The target is the small subunit of a bacterial arsenite oxidase, possibly a single domain of it. Its binding site is a patch of strands and loops where exposed tyrosines lie among charged and polar side chains. All structures and binding effects described here are computed rather than measured, and may be mistaken.

Target sequence: MPVKVSRRGFIRTSAVAGAVANPMLAKAGMVMADGKHWPSVKAGNINQLSPGKPVSFHYPDAASPAWLLKLSEPAYEGAGSSGDVVAFSGICTHMGCPVAFKDGRFVCPCHLSMFDPARNGVPYQGLASDYLPQIELRIDSAGDIHAERMSGLIWGRTSDAA

Starting minibinder, 84 residues: PKISEGNGYTLIEYDPQPGREGLRKFKIIMPDGASAVIVTDMRNVIVYMSEKEPSPELLRAVEDKVEEILREEPHLKLIIINTN

This is the structural model for those sequences.
Amino acid sequence: MPVKVSRRGFIRTSAVAGAVANPMLAKAGMVMADGKHWPSVKAGNINQLSPGKPVSFHYPDAASPAWLLKLSEPAYEGAGSSGDVVAFSGICTHMGCPVAFKDGRFVCPCHLSMFDPARNGVPYQGLASDYLPQIELRIDSAGDIHAERMSGLIWGRTSDAA
Amino acid sequence: PKISEGNGYTLIEYDPQPGREGLRKFKIIMPDGASAVIVTDMRNVIVYMSEKEPSPELLRAVEDKVEEILREEPHLKLIIINTN
Repeated sequence: MPVKVSRRGFIRTSAVAGAVANPMLAKAGMVMADGKHWPSVKAGNINQLSPGKPVSFHYPDAASPAWLLKLSEPAYEGAGSSGDVVAFSGICTHMGCPVAFKDGRFVCPCHLSMFDPARNGVPYQGLASDYLPQIELRIDSAGDIHAERMSGLIWGRTSDAA
Repeated sequence: PKISEGNGYTLIEYDPQPGREGLRKFKIIMPDGASAVIVTDMRNVIVYMSEKEPSPELLRAVEDKVEEILREEPHLKLIIINTN
């Protein structure tokens, strides 16, 4: 059963009024579902990214392919001075096939699911219903891009890591 | 998800994903199976149109939903993405 977080998501949903007054709520999601801290993994360097040319890496572990890319537009939770650097799990949320980047979006070859990397990995065509998990990035002063946490679960898993 | 009926179409409003409360997703489905997806974020309302030649009925259904969204959040910019 894919992880549907309706009840757990309700429990983990920030209380809007409380969240503004409480910096401890800003730490929600810093811990993976199994209680371990999200690793920090170098995904690439900003000076070596070209729009439309994804860079492969793995996050949160070696069994979890991921894509780093620079878009030609600002993106939801995009990193960088223009908000145009994003990263996503490379595993389709329908049945776990690897996705490829083509013509500005992620495409799963198995059932032609398509995900928009500028809008949180939303699936908008094909059979996938869950968003492609977005990886939160930090870019340091050397231009190195670090993956710091993932939103959502990789297909077929009961925790964030394999 | 919340499923409702419009004038000649089905509207699905999906539950927001945890941690992504600023994103809303809707799907419009016509009786013949033609559909469109609408997503809002903090800047835009985006229409993903997969029909190469969408019917006037589908276009009106999409326009009606977009107009409703823009009445609630008039600062959003409309983007239409053809996906065929």

At the start, the binder's strands meet target Asp116, Arg119, Val122, Pro123 and Tyr124, while a binder loop reaches target Tyr76, Asn120 and Tyr131. Each step mutates the template, the best design so far, and is compared with it.

The first step mutates Tyr48 to Leu in the binder's fifth strand, and the variant ranks far worse. The tyrosine hydrogen-bonds to target Asp116 and rests against both that residue and target Tyr124. Leucine has neither the hydroxyl nor the ring, which probably explains why no reliable binding pose emerges.

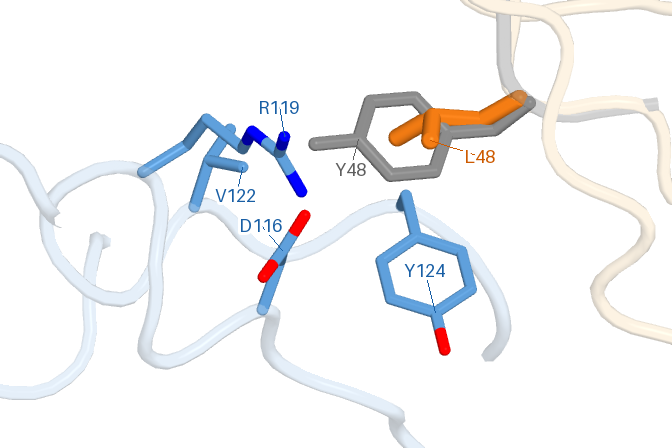
Tyr48 to Leu on the template's pose, with the old side chain gray, the new one orange, and target Asp116, Arg119, Val122 and Tyr124 blue. In every panel, a dashed line is a polar contact in that particular model; the text follows the consensus of the predictions, so the two can differ.

Changing binder Arg43 to Lys leaves predicted affinity about the same. This loop arginine only grazes target Pro74 and Ala75, and in a shifted pose the lysine makes no lasting contact. The charge is conserved and there seems little to lose, so the template stays.

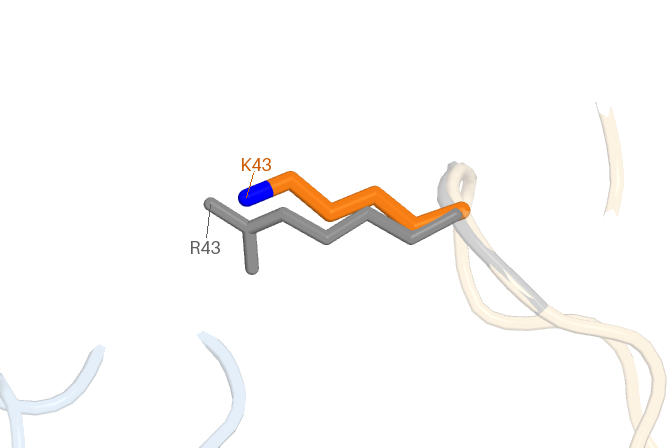
Arg43 to Lys, with the old binder laid onto the new pose and no target residue near enough to show.

With Arg20 to Lys and Ile46 to Val together, the binder scores far above the template. In the loop, Arg20 contacts and hydrogen-bonds to target Asn120, whereas Lys20 lies against target Tyr76 and Asn120 and forms a salt bridge with Glu77. On the fifth strand, the smaller Val46 keeps the contact with target Arg119. The pose shifts, bringing binder Leu23 against target Arg119 and Tyr131 and pairing binder Asp41 with target Arg119. The new charge pairs plausibly help, but neither mutation can be credited alone. Both are carried forward.

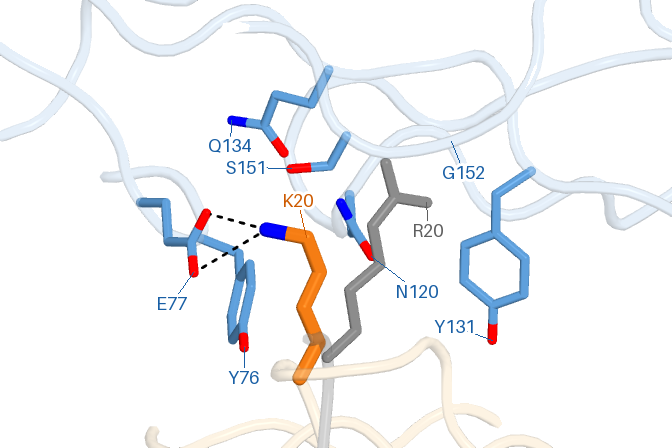
Arg20 to Lys, with nearby target residues including Tyr76, Glu77, Asn120 and Tyr131.

Next, binder Gln17 to Lys is combined with Asp32 to Ser, and predicted affinity decreases. Both sit in loops. Position 17 leans on target Tyr131 before and after, and position 32 has no stable contact in either form. The pose moves, but these contacts do not explain the decline.

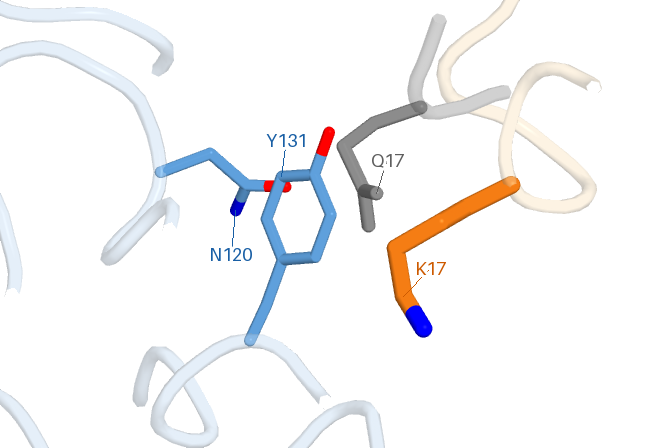
Gln17 to Lys beside target Asn120 and Tyr131.

A binder carrying Lys20 to Asn and Asp41 to Glu ranks far worse, and cannot be placed on the target with confidence. In the template, these residues form salt bridges with target Glu77 and Arg119, respectively. Asparagine is short and neutral, while glutamate keeps its charge but holds it farther from the fourth strand. Either change could upset the pairing.

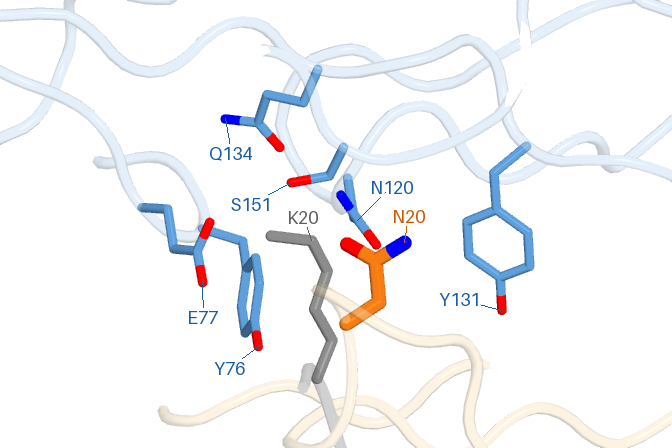
Lys20 to Asn on the template's pose, near target Tyr76, Glu77, Asn120 and Tyr131.

Pairing binder Leu23 to Val with Asp41 to Asn gives a design that scores far below the template. Loop residue Leu23 nestles among target Tyr76, Arg119 and Tyr131, and the shorter valine may fail to reach them. Asparagine also removes the charge facing target Arg119. No dependable pose is available to distinguish these effects.

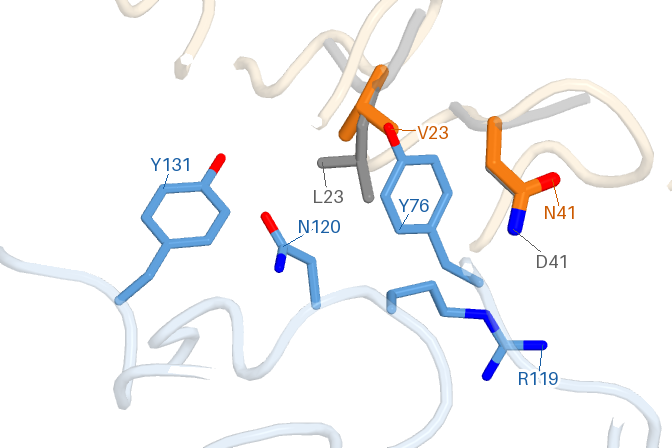
Leu23 to Val and Asp41 to Asn on the template's pose, with target Tyr76, Arg119, Asn120 and Tyr131.

The following step changes binder Tyr48 to Phe and Ser50 to Tyr, and predicted affinity decreases sharply. Phenylalanine retains the ring but cannot hydrogen-bond to target Asp116. In the adjoining loop, tyrosine adds bulk where the small serine touches target Gln125. The variant's placement is uncertain, and the missing hydroxyl, crowding or both could be responsible.

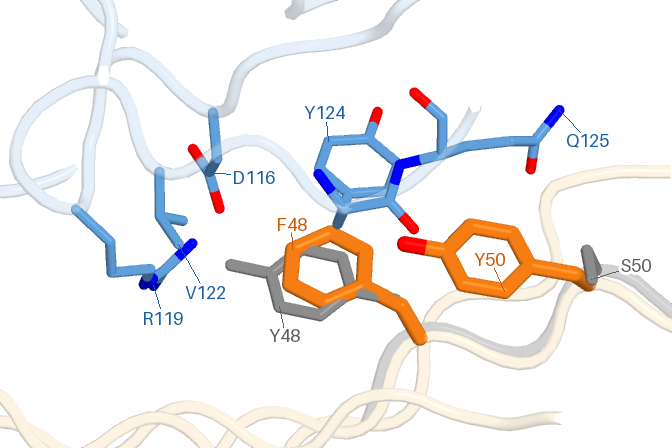
Tyr48 to Phe and Ser50 to Tyr on the template's pose, near target Asp116, Tyr124 and Gln125.

When Arg43 to Tyr accompanies Val46 to Arg, the binder ranks far worse. Position 43 only brushes the target, but Val46 sits directly against target Arg119. An arginine there would set a long, positive side chain beside another, a plausible reason that no convincing pose is found. The tyrosine may also contribute.

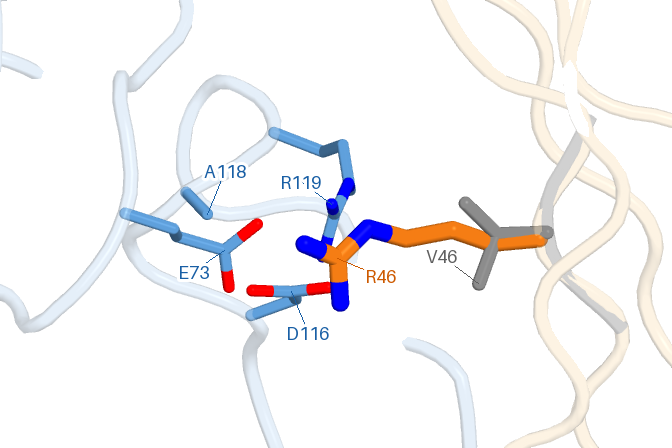
Val46 to Arg on the template's pose, with target Glu73, Asp116, Ala118 and Arg119.

On its own, binder Arg43 to Ile scores below the template. A glancing contact with target Pro74 and Ala75 gives way to an equally faint one with target Ala15 and Ala19. Such marginal contacts offer no clear explanation, and the arginine stays.

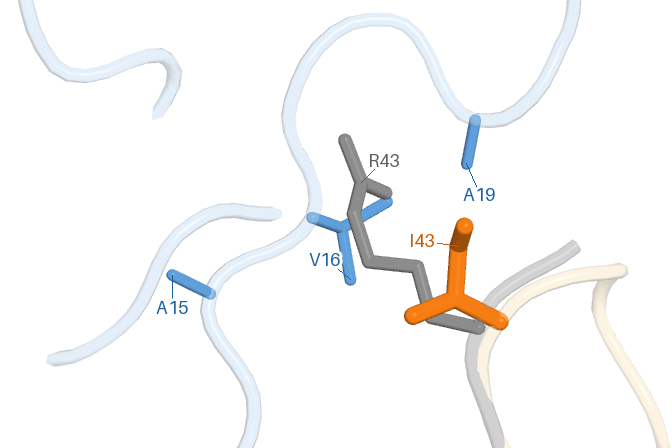
Arg43 to Ile, with the old binder laid onto the new pose near target Ala15, Val16 and Ala19.

Mutating Asp41 to Val in the binder's fourth strand increases predicted affinity. The salt bridge with target Arg119 is replaced by packing against target Tyr76 and Arg119, suggesting that the ring and the arginine's hydrocarbon stem suit a nonpolar neighbor. As the pose adjusts, binder Gln17 and Lys20 gain hydrogen bonds to target Asn120, and binder Lys25 gains one to the backbone of target Ser129. Binder Lys20 loses its bridge to target Glu77, and binder Leu23 leaves target Arg119 and Tyr131. Val41 joins the template.

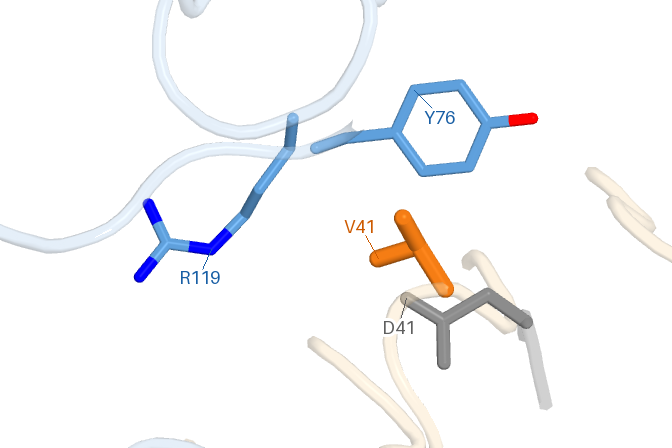
Asp41 to Val, with the old binder laid onto the new pose beside target Tyr76 and Arg119.

With Arg24 to Ile in the third strand and Ile81 to Glu in the sixth, the binder ranks about level with the template. Position 24 gives up a faint contact with target Tyr131. Ile81 only skims target Asp116 and Arg119, whereas Glu81 forms a salt bridge with the arginine but approaches the negative aspartate, so attraction and repulsion may cancel. The altered pose restores the bridge from binder Lys20 to target Glu77, while binder Glu63 leaves target Phe10 and binder Thr83 loses its hydrogen bond to target Gln125. Neither mutation is kept.

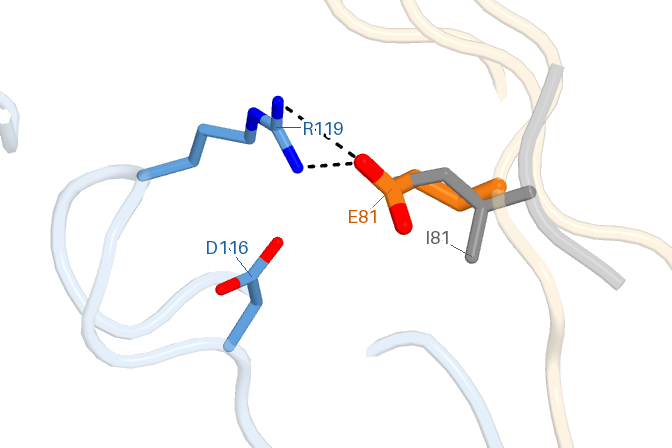
Ile81 to Glu beside target Asp116 and Arg119.

Changing Lys25 to Asn in the binder's third strand greatly decreases predicted affinity. The lysine lies along target Tyr131 and hydrogen-bonds to the backbone of target Ser129. Asparagine can also donate hydrogen bonds but is probably too short to do both jobs, and the variant has no well-defined pose.

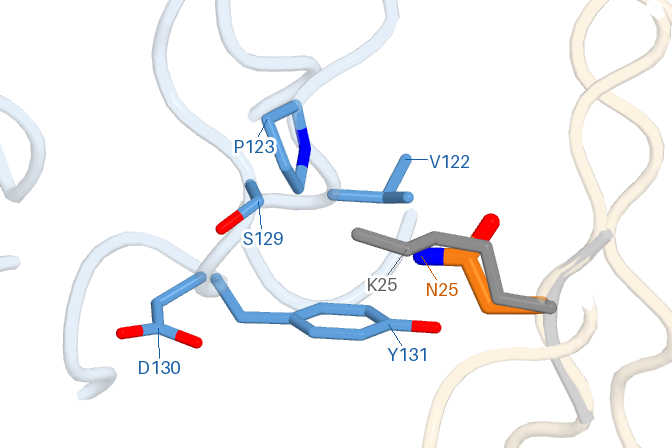
Lys25 to Asn on the template's pose, with target Val122, Pro123, Ser129, Asp130 and Tyr131.

The combination of binder Glu51 to Arg and Ile79 to Lys ranks better. Loop position 51 makes no persistent contact either way. On the sixth strand, Ile79 grazes target Thr13 and Ser14, while Lys79 sits near the like charge of target Arg119, so local contacts do not explain the gain. It may come from the shifted pose, in which binder Lys20 regains its salt bridge with target Glu77 and binder Ile81 settles against target Arg119, although binder Glu63 leaves target Phe10. Both mutations enter the template.

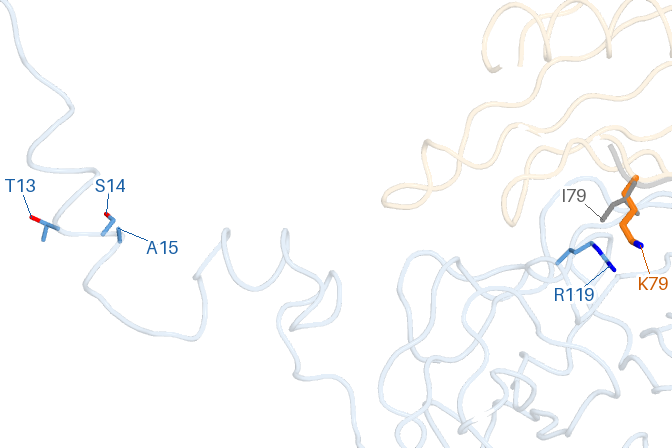
Ile79 to Lys with target Thr13, Ser14, Ala15 and Arg119.

Binder Leu23 to Phe, made with Arg24 to Lys, scores far below the template. Phenylalanine meets target Tyr76 and Asn120 as leucine does, and position 24 loses its light touch on target Tyr131. Elsewhere, binder Lys20 gains packing against target Asn120 but loses its bridge to Glu77, binder Gln17 loses its hydrogen bond to target Asn120, and binder Val39 parts from target Val122. The larger ring may disturb its neighbors, though its effect is not isolated.

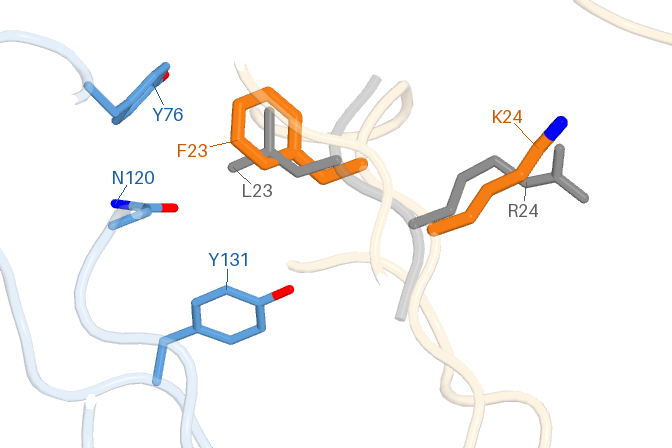
Leu23 to Phe and Arg24 to Lys with target Tyr76, Asn120 and Tyr131.

After binder Tyr14 to Leu and Ile81 to Ser, predicted affinity decreases steeply. Loop residue Tyr14 rests on target Ser129 and Ile81 on target Arg119, and the smaller replacements scarcely reach those partners. A new backbone hydrogen bond between binder Thr83 and target Tyr124 apparently cannot make up for the looser packing.

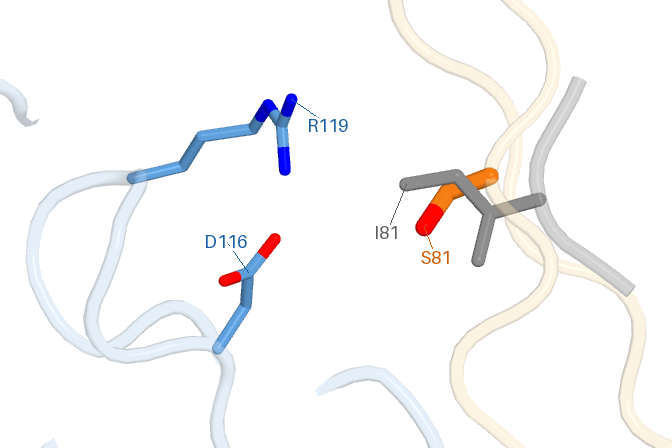
Ile81 to Ser beside target Asp116 and Arg119.

Binder Tyr48 to Leu, now applied to the current template, ranks far worse. Here the tyrosine hydrogen-bonds to target Asp116 and fits among target Asp116, Val122 and Tyr124. Leucine again yields no trustworthy pose, suggesting that the mutations accumulated elsewhere do not replace this anchor.

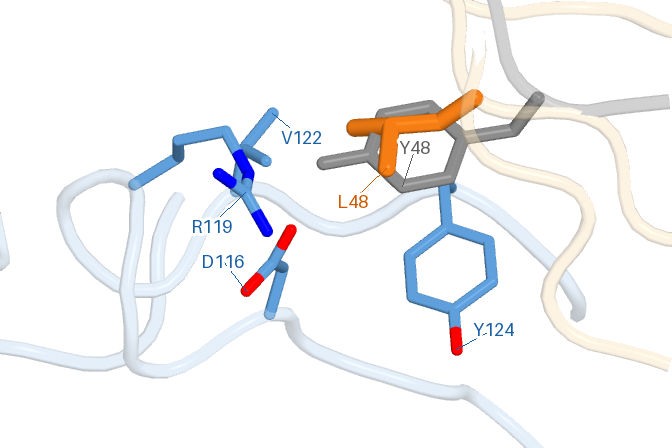
Tyr48 to Leu on the current template's pose, with target Asp116, Arg119, Val122 and Tyr124.

A binder with Gln17 to Leu and Lys25 to Phe scores far below the template. Both positions stay in contact with target Tyr131, and the phenylalanine also covers target Val122 and Pro123. However, the hydrogen bonds to target Asn120 and the Ser129 backbone disappear. Extra nonpolar contact seems a poor exchange for them, though each mutation's share is unknown.

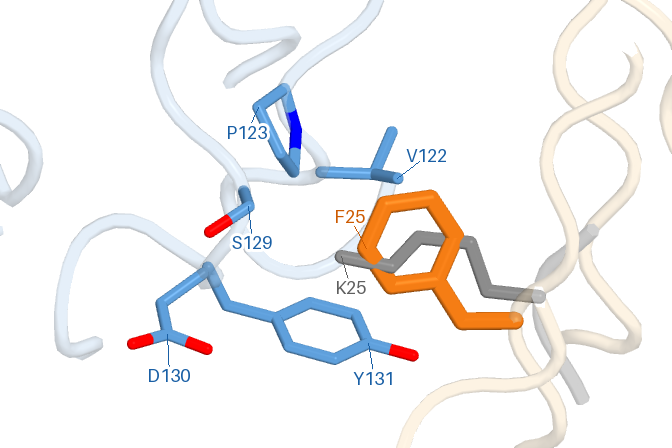
Lys25 to Phe with target Val122, Pro123, Ser129, Asp130 and Tyr131.

The best design overall carries Arg20 to Lys, Asp41 to Val, Ile46 to Val, Glu51 to Arg and Ile79 to Lys. It ranks far better than the start, and its interface is predicted with confidence.

Final sequence: PKISEGNGYTLIEYDPQPGKEGLRKFKIIMPDGASAVIVTVMRNVVVYMSRKEPSPELLRAVEDKVEEILREEPHLKLKIINTN

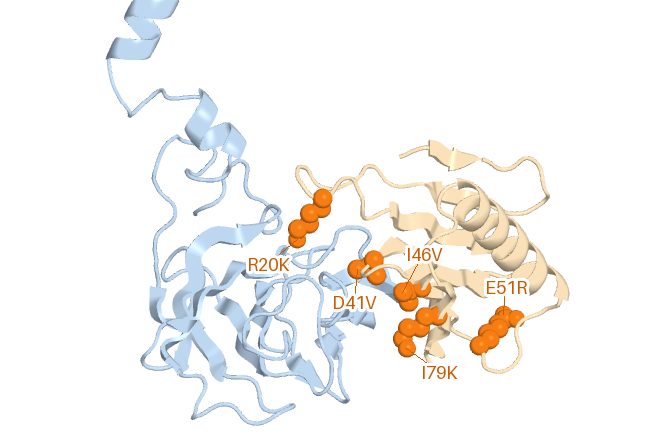
The final complex, with the target pale blue, the binder pale orange and side chains that differ from the start as orange spheres.

The predictions favor a binder with Tyr48 offering a ring and a hydroxyl to the patch around target Asp116 and Tyr124, and with the long Lys25 reaching past target Tyr131 to the Ser129 backbone. They also favor aliphatic strand residues: binder Val41, Val46 and Ile81 surround target Arg119, while the untested Val37 and Val39 meet target Tyr124 and Val122. In the binder loop, the preferred set is a polar Gln17 for target Asn120, a positive Lys20 for target Glu77 and a medium-sized Leu23 for target Tyr76, although this rests on paired mutations.

The clearest changes to avoid are leucine at binder position 48 and asparagine at 25. Less directly, the predictions disfavor arginine at 46, resizing Leu23, shrinking Tyr14 and Ile81, and trading the hydrogen bonds at 17 and 25 for nonpolar contact.